# Editing a minibinder against a bacterial DUF4160 protein

The target is a bacterial DUF4160 domain-containing protein.

Target sequence: MPTILYILGWRIFFYSNEGEEPIHVHAQKGDMECKFWIDEEIMDIREAIGYNLTPKARKEIRKIIFQNFDLIVQSWKEYFKS

Starting binder: LSFHALIRSVIARMERRRERRRAAGLSDNPEEEADEEGDGEMSLYEGYILLLAAISRMEAAGEDLAVAARLRAAADRRDLDELLRISRSL

The two are predicted to dock like this:
Amino acid sequence: MPTILYILGWRIFFYSNEGEEPIHVHAQKGDMECKFWIDEEIMDIREAIGYNLTPKARKEIRKIIFQNFDLIVQSWKEYFKS
Amino acid sequence: LSFHALIRSVIARMERRRERRRAAGLSDNPEEEADEEGDGEMSLYEGYILLLAAISRMEAAGEDLAVAARLRAAADRRDLDELLRISRSL
Repeated sequence: MPTILYILGWRIFFYSNEGEEPIHVHAQKGDMECKFWIDEEIMDIREAIGYNLTPKARKEIRKIIFQNFDLIVQSWKEYFKS
Repeated sequence: LSFHALIRSVIARMERRRERRRAAGLSDNPEEEADEEGDGEMSLYEGYILLLAAISRMEAAGEDLAVAARLRAAADRRDLDELLRISRSL
């Protein structure tokens, strides 16, 4: 599970076996787990999974993903390029 | 997308968000919106985060620095009307 970032208690990562799926990112903090589909063309995200995710934490992780959008996309692409 | 196309896209999404909020009688102040529960869509405050990131890409590339400066000044003031005016010329 390549880690992209660790910030404010959030681990931002992807699974090495999911490279054939559309681009996305996972995040974990404590018992909170979430997954976001990434639309790199328009710089947007869509929540796919949110487990134990409070409204405050959702705002926090969305902000982190948006602030680090380029790093996240670049990390995915570099890891999964054939 | 080109820097211009990306910036236009973010600004357009921000305007659609502002219009929806005004139609619902809600504040269009990004800082007041930031204290609300999210609805799963890009908020105005998230739009400014993305816009500043897109402007930074343009600045780092050294392209269109005068336009980037105008965009940054308007974004810092949270002046979406000026951003819309600039975007029409991109």

Every structure and binding effect here is computed rather than measured.

## 1. Leucine 6 to arginine

Leu6, in the binder's first helix, rests against target Met43. In terms of predicted binding, arginine is an improvement over the starting design.

Arg6 keeps that contact and adds a salt bridge to target Asp70, against which binder Arg57 now also packs. Arginine probably suits this spot because its long stem covers methionine while its charged tip reaches the acid. This variant becomes the working design.

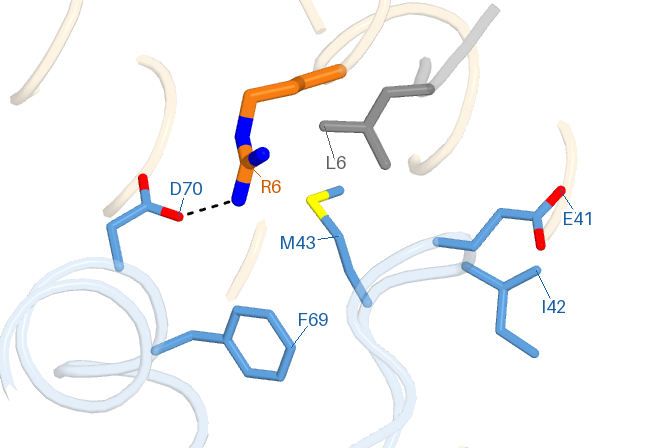
Leucine 6 to arginine near target Met43 and Asp70, with the old side chain gray, the new one orange and target residues blue. Here and below, any dashes link polar atoms that lie close in one sampled model; the description keeps to bonds found in a majority of the models.

## 2. Glutamate 46 to tryptophan

Binder Glu46, in helix 3, lies against target Arg62 and Phe66, forming a salt bridge with the arginine. There is reason to expect that tryptophan makes binding much weaker.

No reliable bound structure emerges. Lost charge pairing and excess bulk are both plausible causes, and Glu46 stays.

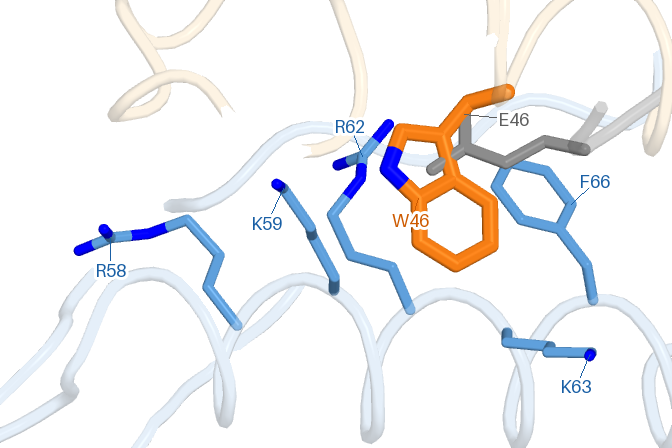
Glutamate 46 to tryptophan, near target Arg62, Lys63 and Phe66.

## 3. Arginine 13 to lysine, aspartate 35 to glutamine, glutamate 46 to histidine

Binder Arg13, in helix 1, hydrogen-bonds to the backbone of target Ile42 and Met43 and pairs with Asp44. Binder Asp35, in helix 2, grazes target Lys59, while Glu46 meets target Arg62 and Phe66. Following these edits, predicted binding is sharply reduced.

The complex cannot be modelled with confidence, and the edits are dropped. Losing Glu46 again is suspicious, but the other edits could contribute.

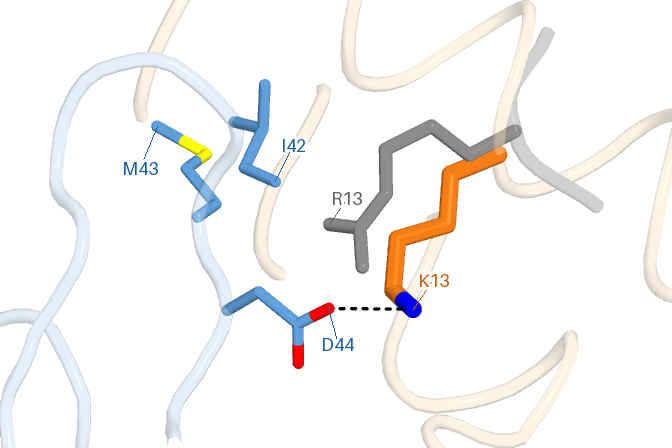
Arginine 13 to lysine, with target Ile42, Met43 and Asp44.

## 4. Alanine 34 to aspartate, glutamate 41 to tyrosine, isoleucine 49 to glutamine

Binder Ala34, in helix 2, hydrogen-bonds through its backbone to target Lys59, and loop residue Glu41 brushes target Arg62. Binder Ile49, in helix 3, sits against target Lys63, Phe66 and Gln67. The way I see it, this trio is a large predicted loss.

There is no trustworthy pose to inspect. Making position 49 polar may spoil its packing, though no edit is tested alone. None is kept.

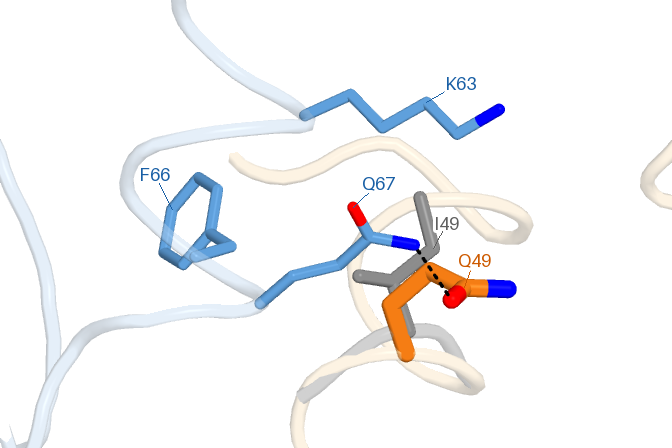
Isoleucine 49 to glutamine, with target Lys63, Phe66 and Gln67.

## 5. Alanine 54 to valine

A change is made to the binder's third helix: Ala54, which has no stable target contact, becomes valine. The computed outcome for binding is a large improvement.

Val54 reaches target Met43, and binder Met42 settles against target Phe66. The slightly larger nonpolar side chain probably fills spare room. Val54 joins Arg6 in the working design.

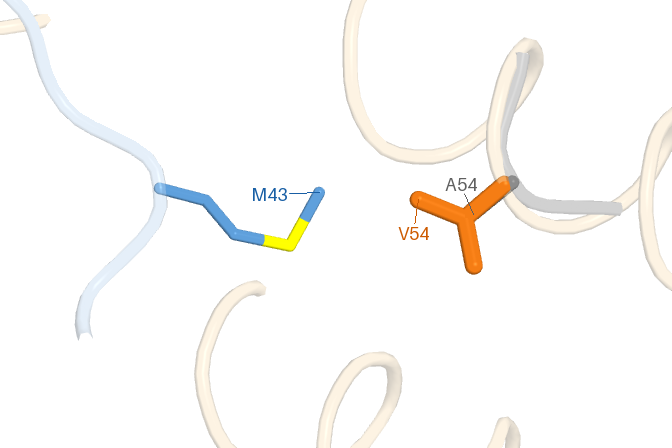
Alanine 54 to valine, beside target Met43.

## 6. Leucine 1 to glutamine, serine 9 to isoleucine, aspartate 35 to leucine

The binder's terminal Leu1 skims target Glu41, and Ser9, in helix 1, only just reaches target Ile42. Binder Asp35 now has a backbone hydrogen bond to target Lys59. The predicted verdict on these edits: a gain.

Ile9 covers target Ile42 and Met43, Gln1 remains peripheral, and Leu35 keeps the backbone bond. Binder Val10 and Arg13 gain packing against target Met43 and Ile42 respectively, and the backbone of binder Met42 bonds to target Asp44. Target Met43 loses its Val54 contact and its hydrogen bond from Arg13.

Extra nonpolar contact from Ile9 is a plausible explanation, but the credit belongs to the group. All three edits carry forward.

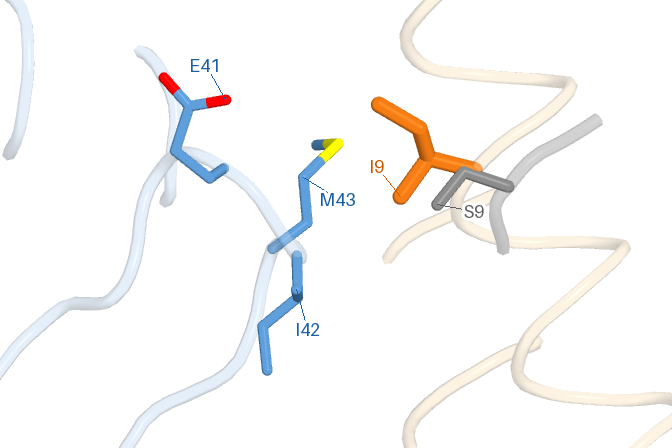
Serine 9 to isoleucine, with target Glu41, Ile42 and Met43.

## 7. Leucine 50 to lysine

Binder Leu50, in helix 3, nestles among target Met43, Phe66 and Phe69. In terms of modelled binding, lysine is a big step backward from the working design.

Lys50 touches the same residues, so the likely cost is placing a charge on a hydrophobic patch without a partner. Leu50 stays.

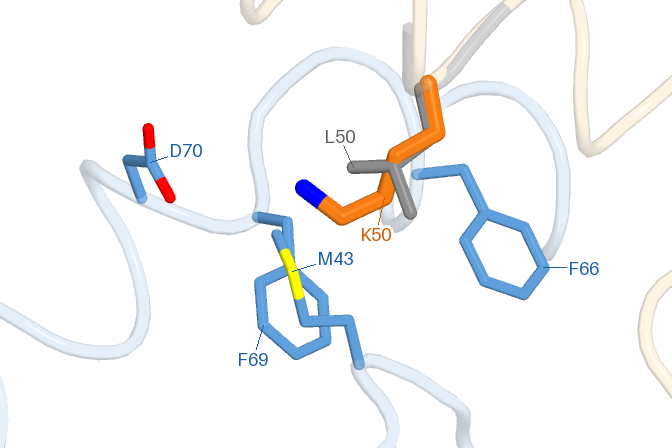
Leucine 50 to lysine, with target Met43, Phe66, Phe69 and Asp70.

## 8. Glutamine 1 to asparagine

Binder Gln1 makes only glancing contact with target Glu40 and Glu41. There is reason to expect that asparagine makes binding neither stronger nor weaker.

Asn1 has no lasting target contact, suggesting that this terminus contributes little. The working design keeps Gln1.

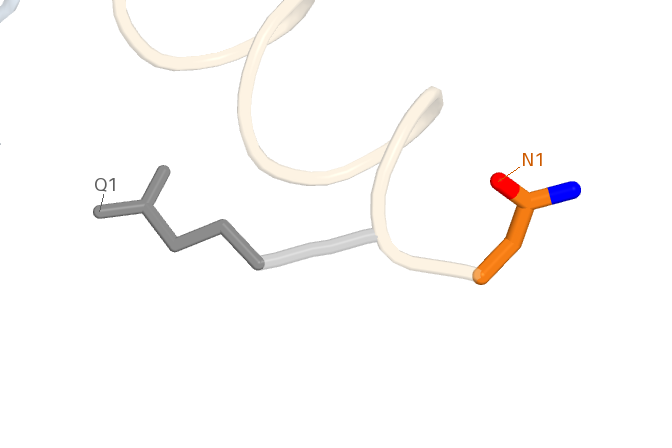
Glutamine 1 to asparagine, with the old binder overlaid on the new pose and no target residue near enough to draw.

## 9. Valine 10 to asparagine

Binder Val10, in helix 1, leans on target Met43. Following the edit, predicted binding is essentially unaltered.

Asn10 hardly reaches Met43. Binder Arg13 regains its bond to that residue's backbone but loses its packing on target Ile42 and Asp44, along with the salt bridge. Binder Tyr45 meets target Lys63, and binder Glu41 approaches the like-charged target Asp44. These shifts may offset one another. Val10 stays.

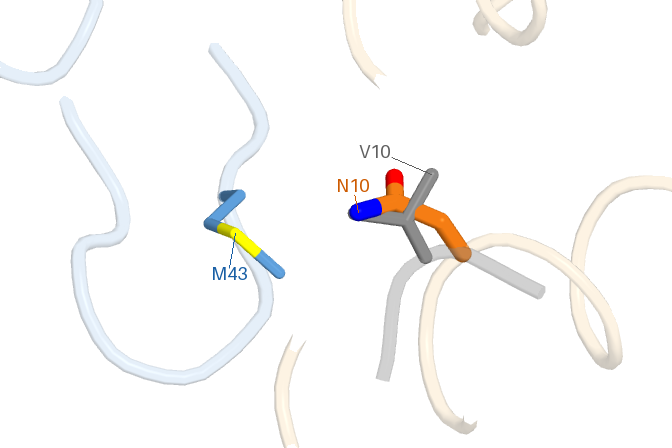
Valine 10 to asparagine, beside target Met43.

## 10. Methionine 42 to lysine

Binder Met42, in a loop, touches target Phe66 and bonds through its backbone to target Asp44. With lysine in its place, the computed outcome is no real change.

Lys42 preserves both contacts and also lies against Asp44. That may compensate for binder Arg13 losing its Asp44 contacts and its hydrogen bond to target Ile42. Met42 is retained.

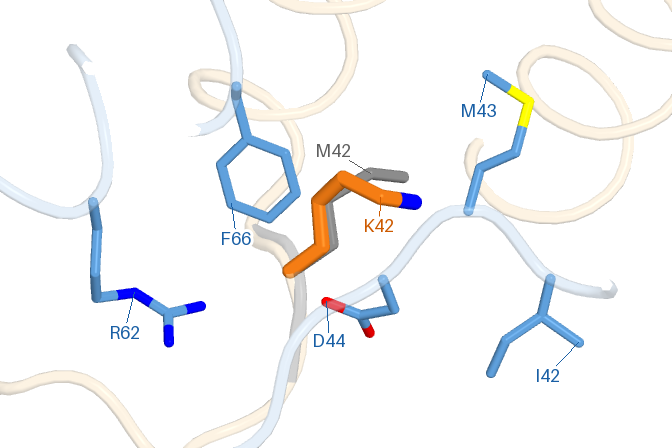
Methionine 42 to lysine, near target Asp44, Arg62 and Phe66.

## 11. Leucine 35 to lysine

Binder Leu35 engages target Lys59 through a backbone hydrogen bond. The way I see it, lysine here is a non-event for predicted binding.

The bond survives, presumably because either residue supplies the same backbone atoms. Leu35 stays.

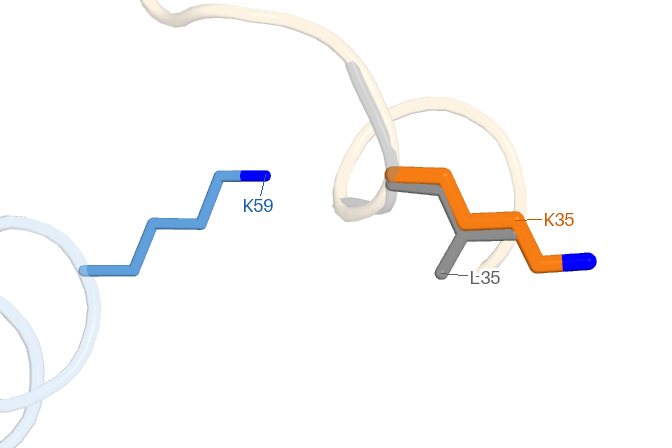
Leucine 35 to lysine, beside target Lys59.

## 12. Glutamate 36 to glutamine

Binder Glu36, in the loop after helix 2, also offers its backbone to target Lys59. The computed verdict on glutamine: neutral.

Gln36 makes the same bond, so the negative charge appears dispensable. The edit is not carried forward.

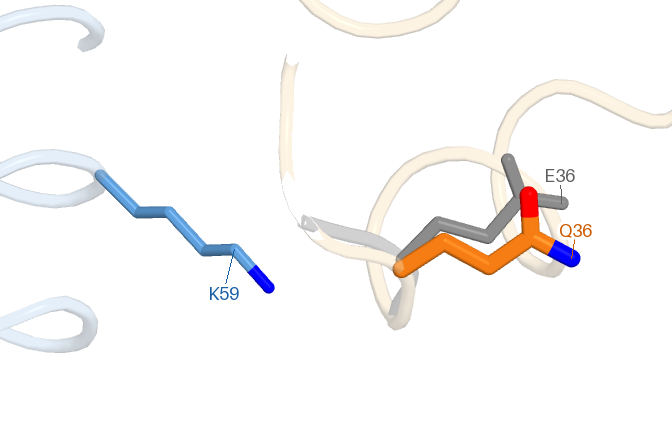
Glutamate 36 to glutamine, beside target Lys59.

## 13. Arginine 57 to serine

Binder Arg57, in helix 3, lies against target Asp70 and forms a salt bridge with it. In terms of predicted binding, serine is neither a gain nor a loss.

Ser57 scarcely reaches Asp70, and the bridge disappears. Binder Arg6 already pairs with that acid, which may make a second arginine redundant. Arg57 remains in the working design.

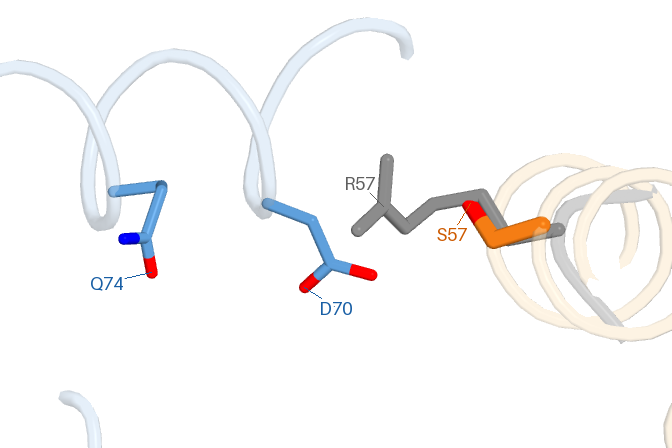
Arginine 57 to serine, with target Asp70 and Gln74.

## 14. Asparagine 29 to aspartate, alanine 53 to serine, aspartate 76 to alanine

Binder Asn29, in a loop, and Asp76, in helix 4, make no consistent target contact. Ala53, in helix 3, touches target Gln67. There is reason to expect that these edits leave binding about as strong as before.

Ser53 keeps that contact and adds a hydrogen bond to the Gln67 backbone, while the other two positions stay uninvolved. None of the edits is kept.

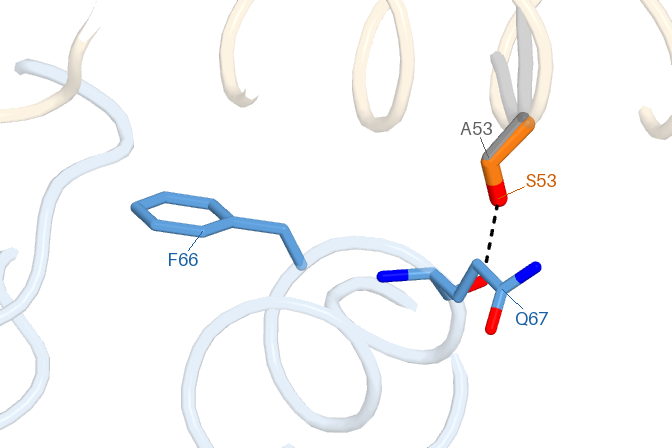
Alanine 53 to serine, with target Phe66 and Gln67.

## 15. Alanine 53 to serine

This variant changes only binder Ala53, which rests on target Gln67. Following the edit, modelled binding is about the same.

The new hydrogen bond appears again, perhaps merely repaying the cost of taking the hydroxyl out of water. The previous variant's other edits therefore seem not to have hidden a gain. Ala53 stays.

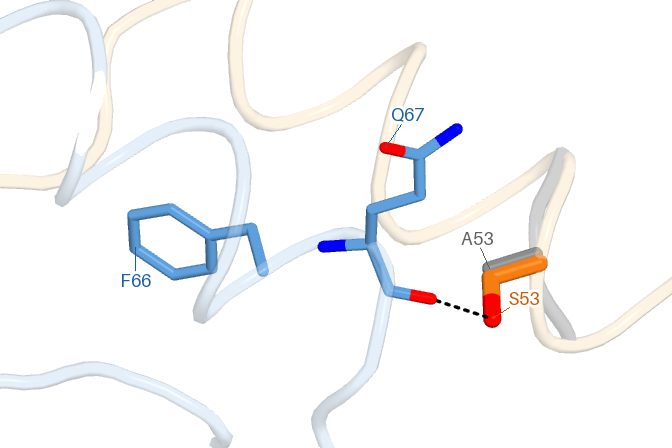
Alanine 53 to serine, beside target Phe66 and Gln67.

## 16. Leucine 35 to tyrosine, glutamate 41 to lysine, leucine 50 to tyrosine

Binder Leu35 and Glu41 bond through their backbones to target Lys59 and Arg62 respectively, while Leu50 contacts target Met43, Phe66 and Phe69. All three are changed, and the predicted outcome is no appreciable difference.

Tyr50 still touches Met43 and Phe69 but trades Phe66 for packing and a hydrogen bond with target Asp70. Lys41 keeps its backbone bond, binder positions 34 and 35 lose theirs to Lys59, and binder Tyr45 gains packing against target Lys63. An uncharged ring probably suits position 50 better than lysine does, although the edits could mask each other. The working design is unchanged.

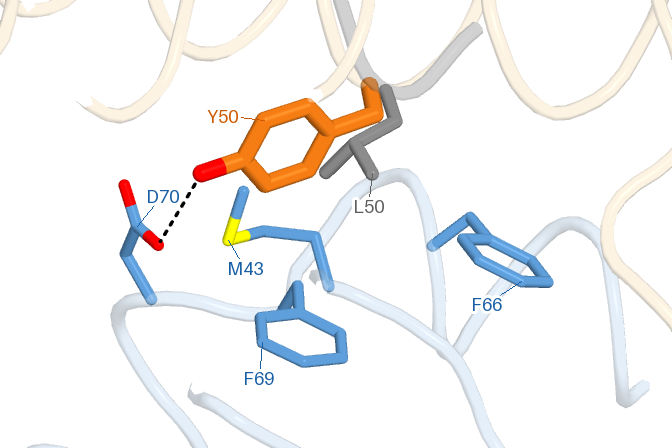
Leucine 50 to tyrosine, with target Met43, Phe66, Phe69 and Asp70.

## What this target wants from a binder

The best design overall is variant 6, predicted to bind far better than the start. It carries Gln1, Arg6, Ile9, Leu35 and Val54.

Final sequence: QSFHARIRIVIARMERRRERRRAAGLSDNPEEEALEEGDGEMSLYEGYILLLAVISRMEAAGEDLAVAARLRAAADRRDLDELLRISRSL

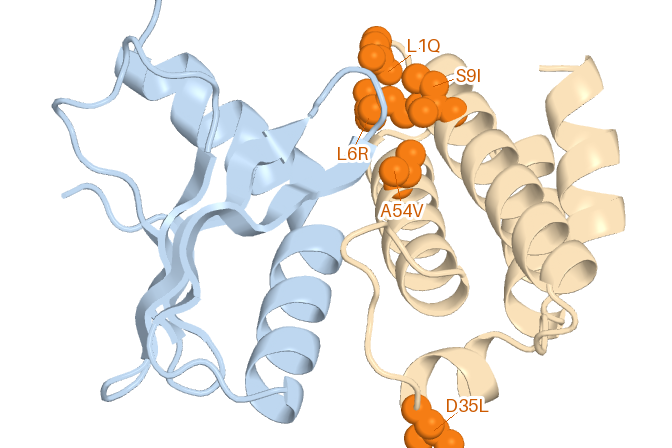
The whole final complex, with the target pale blue, the binder pale orange and side chains that differ from the start as orange spheres.

The predictions favor nonpolar coverage of target Ile42, Met43, Phe66 and Phe69, supplied by binder Ile9, Ile49 and Leu50, with more tolerant support from Val10 and Met42. They strongly prefer valine to alanine at binder position 54, even though its direct contact does not persist.

Around that patch, they favor arginine at binder position 6 for target Asp70 and glutamate at 46 for target Arg62. The salt bridges from binder Arg13 and Arg57 look individually expendable, and an extra hydrogen bond from position 53 brings no clear benefit. Binder positions 34 to 36 and 41 work through their backbones, and side-chain swaps at 35 and 36 are tolerated.

The clearest things to avoid are lysine at binder position 50 and tryptophan in place of Glu46. A polar residue at 49 also deserves caution, though that evidence comes only from combined edits.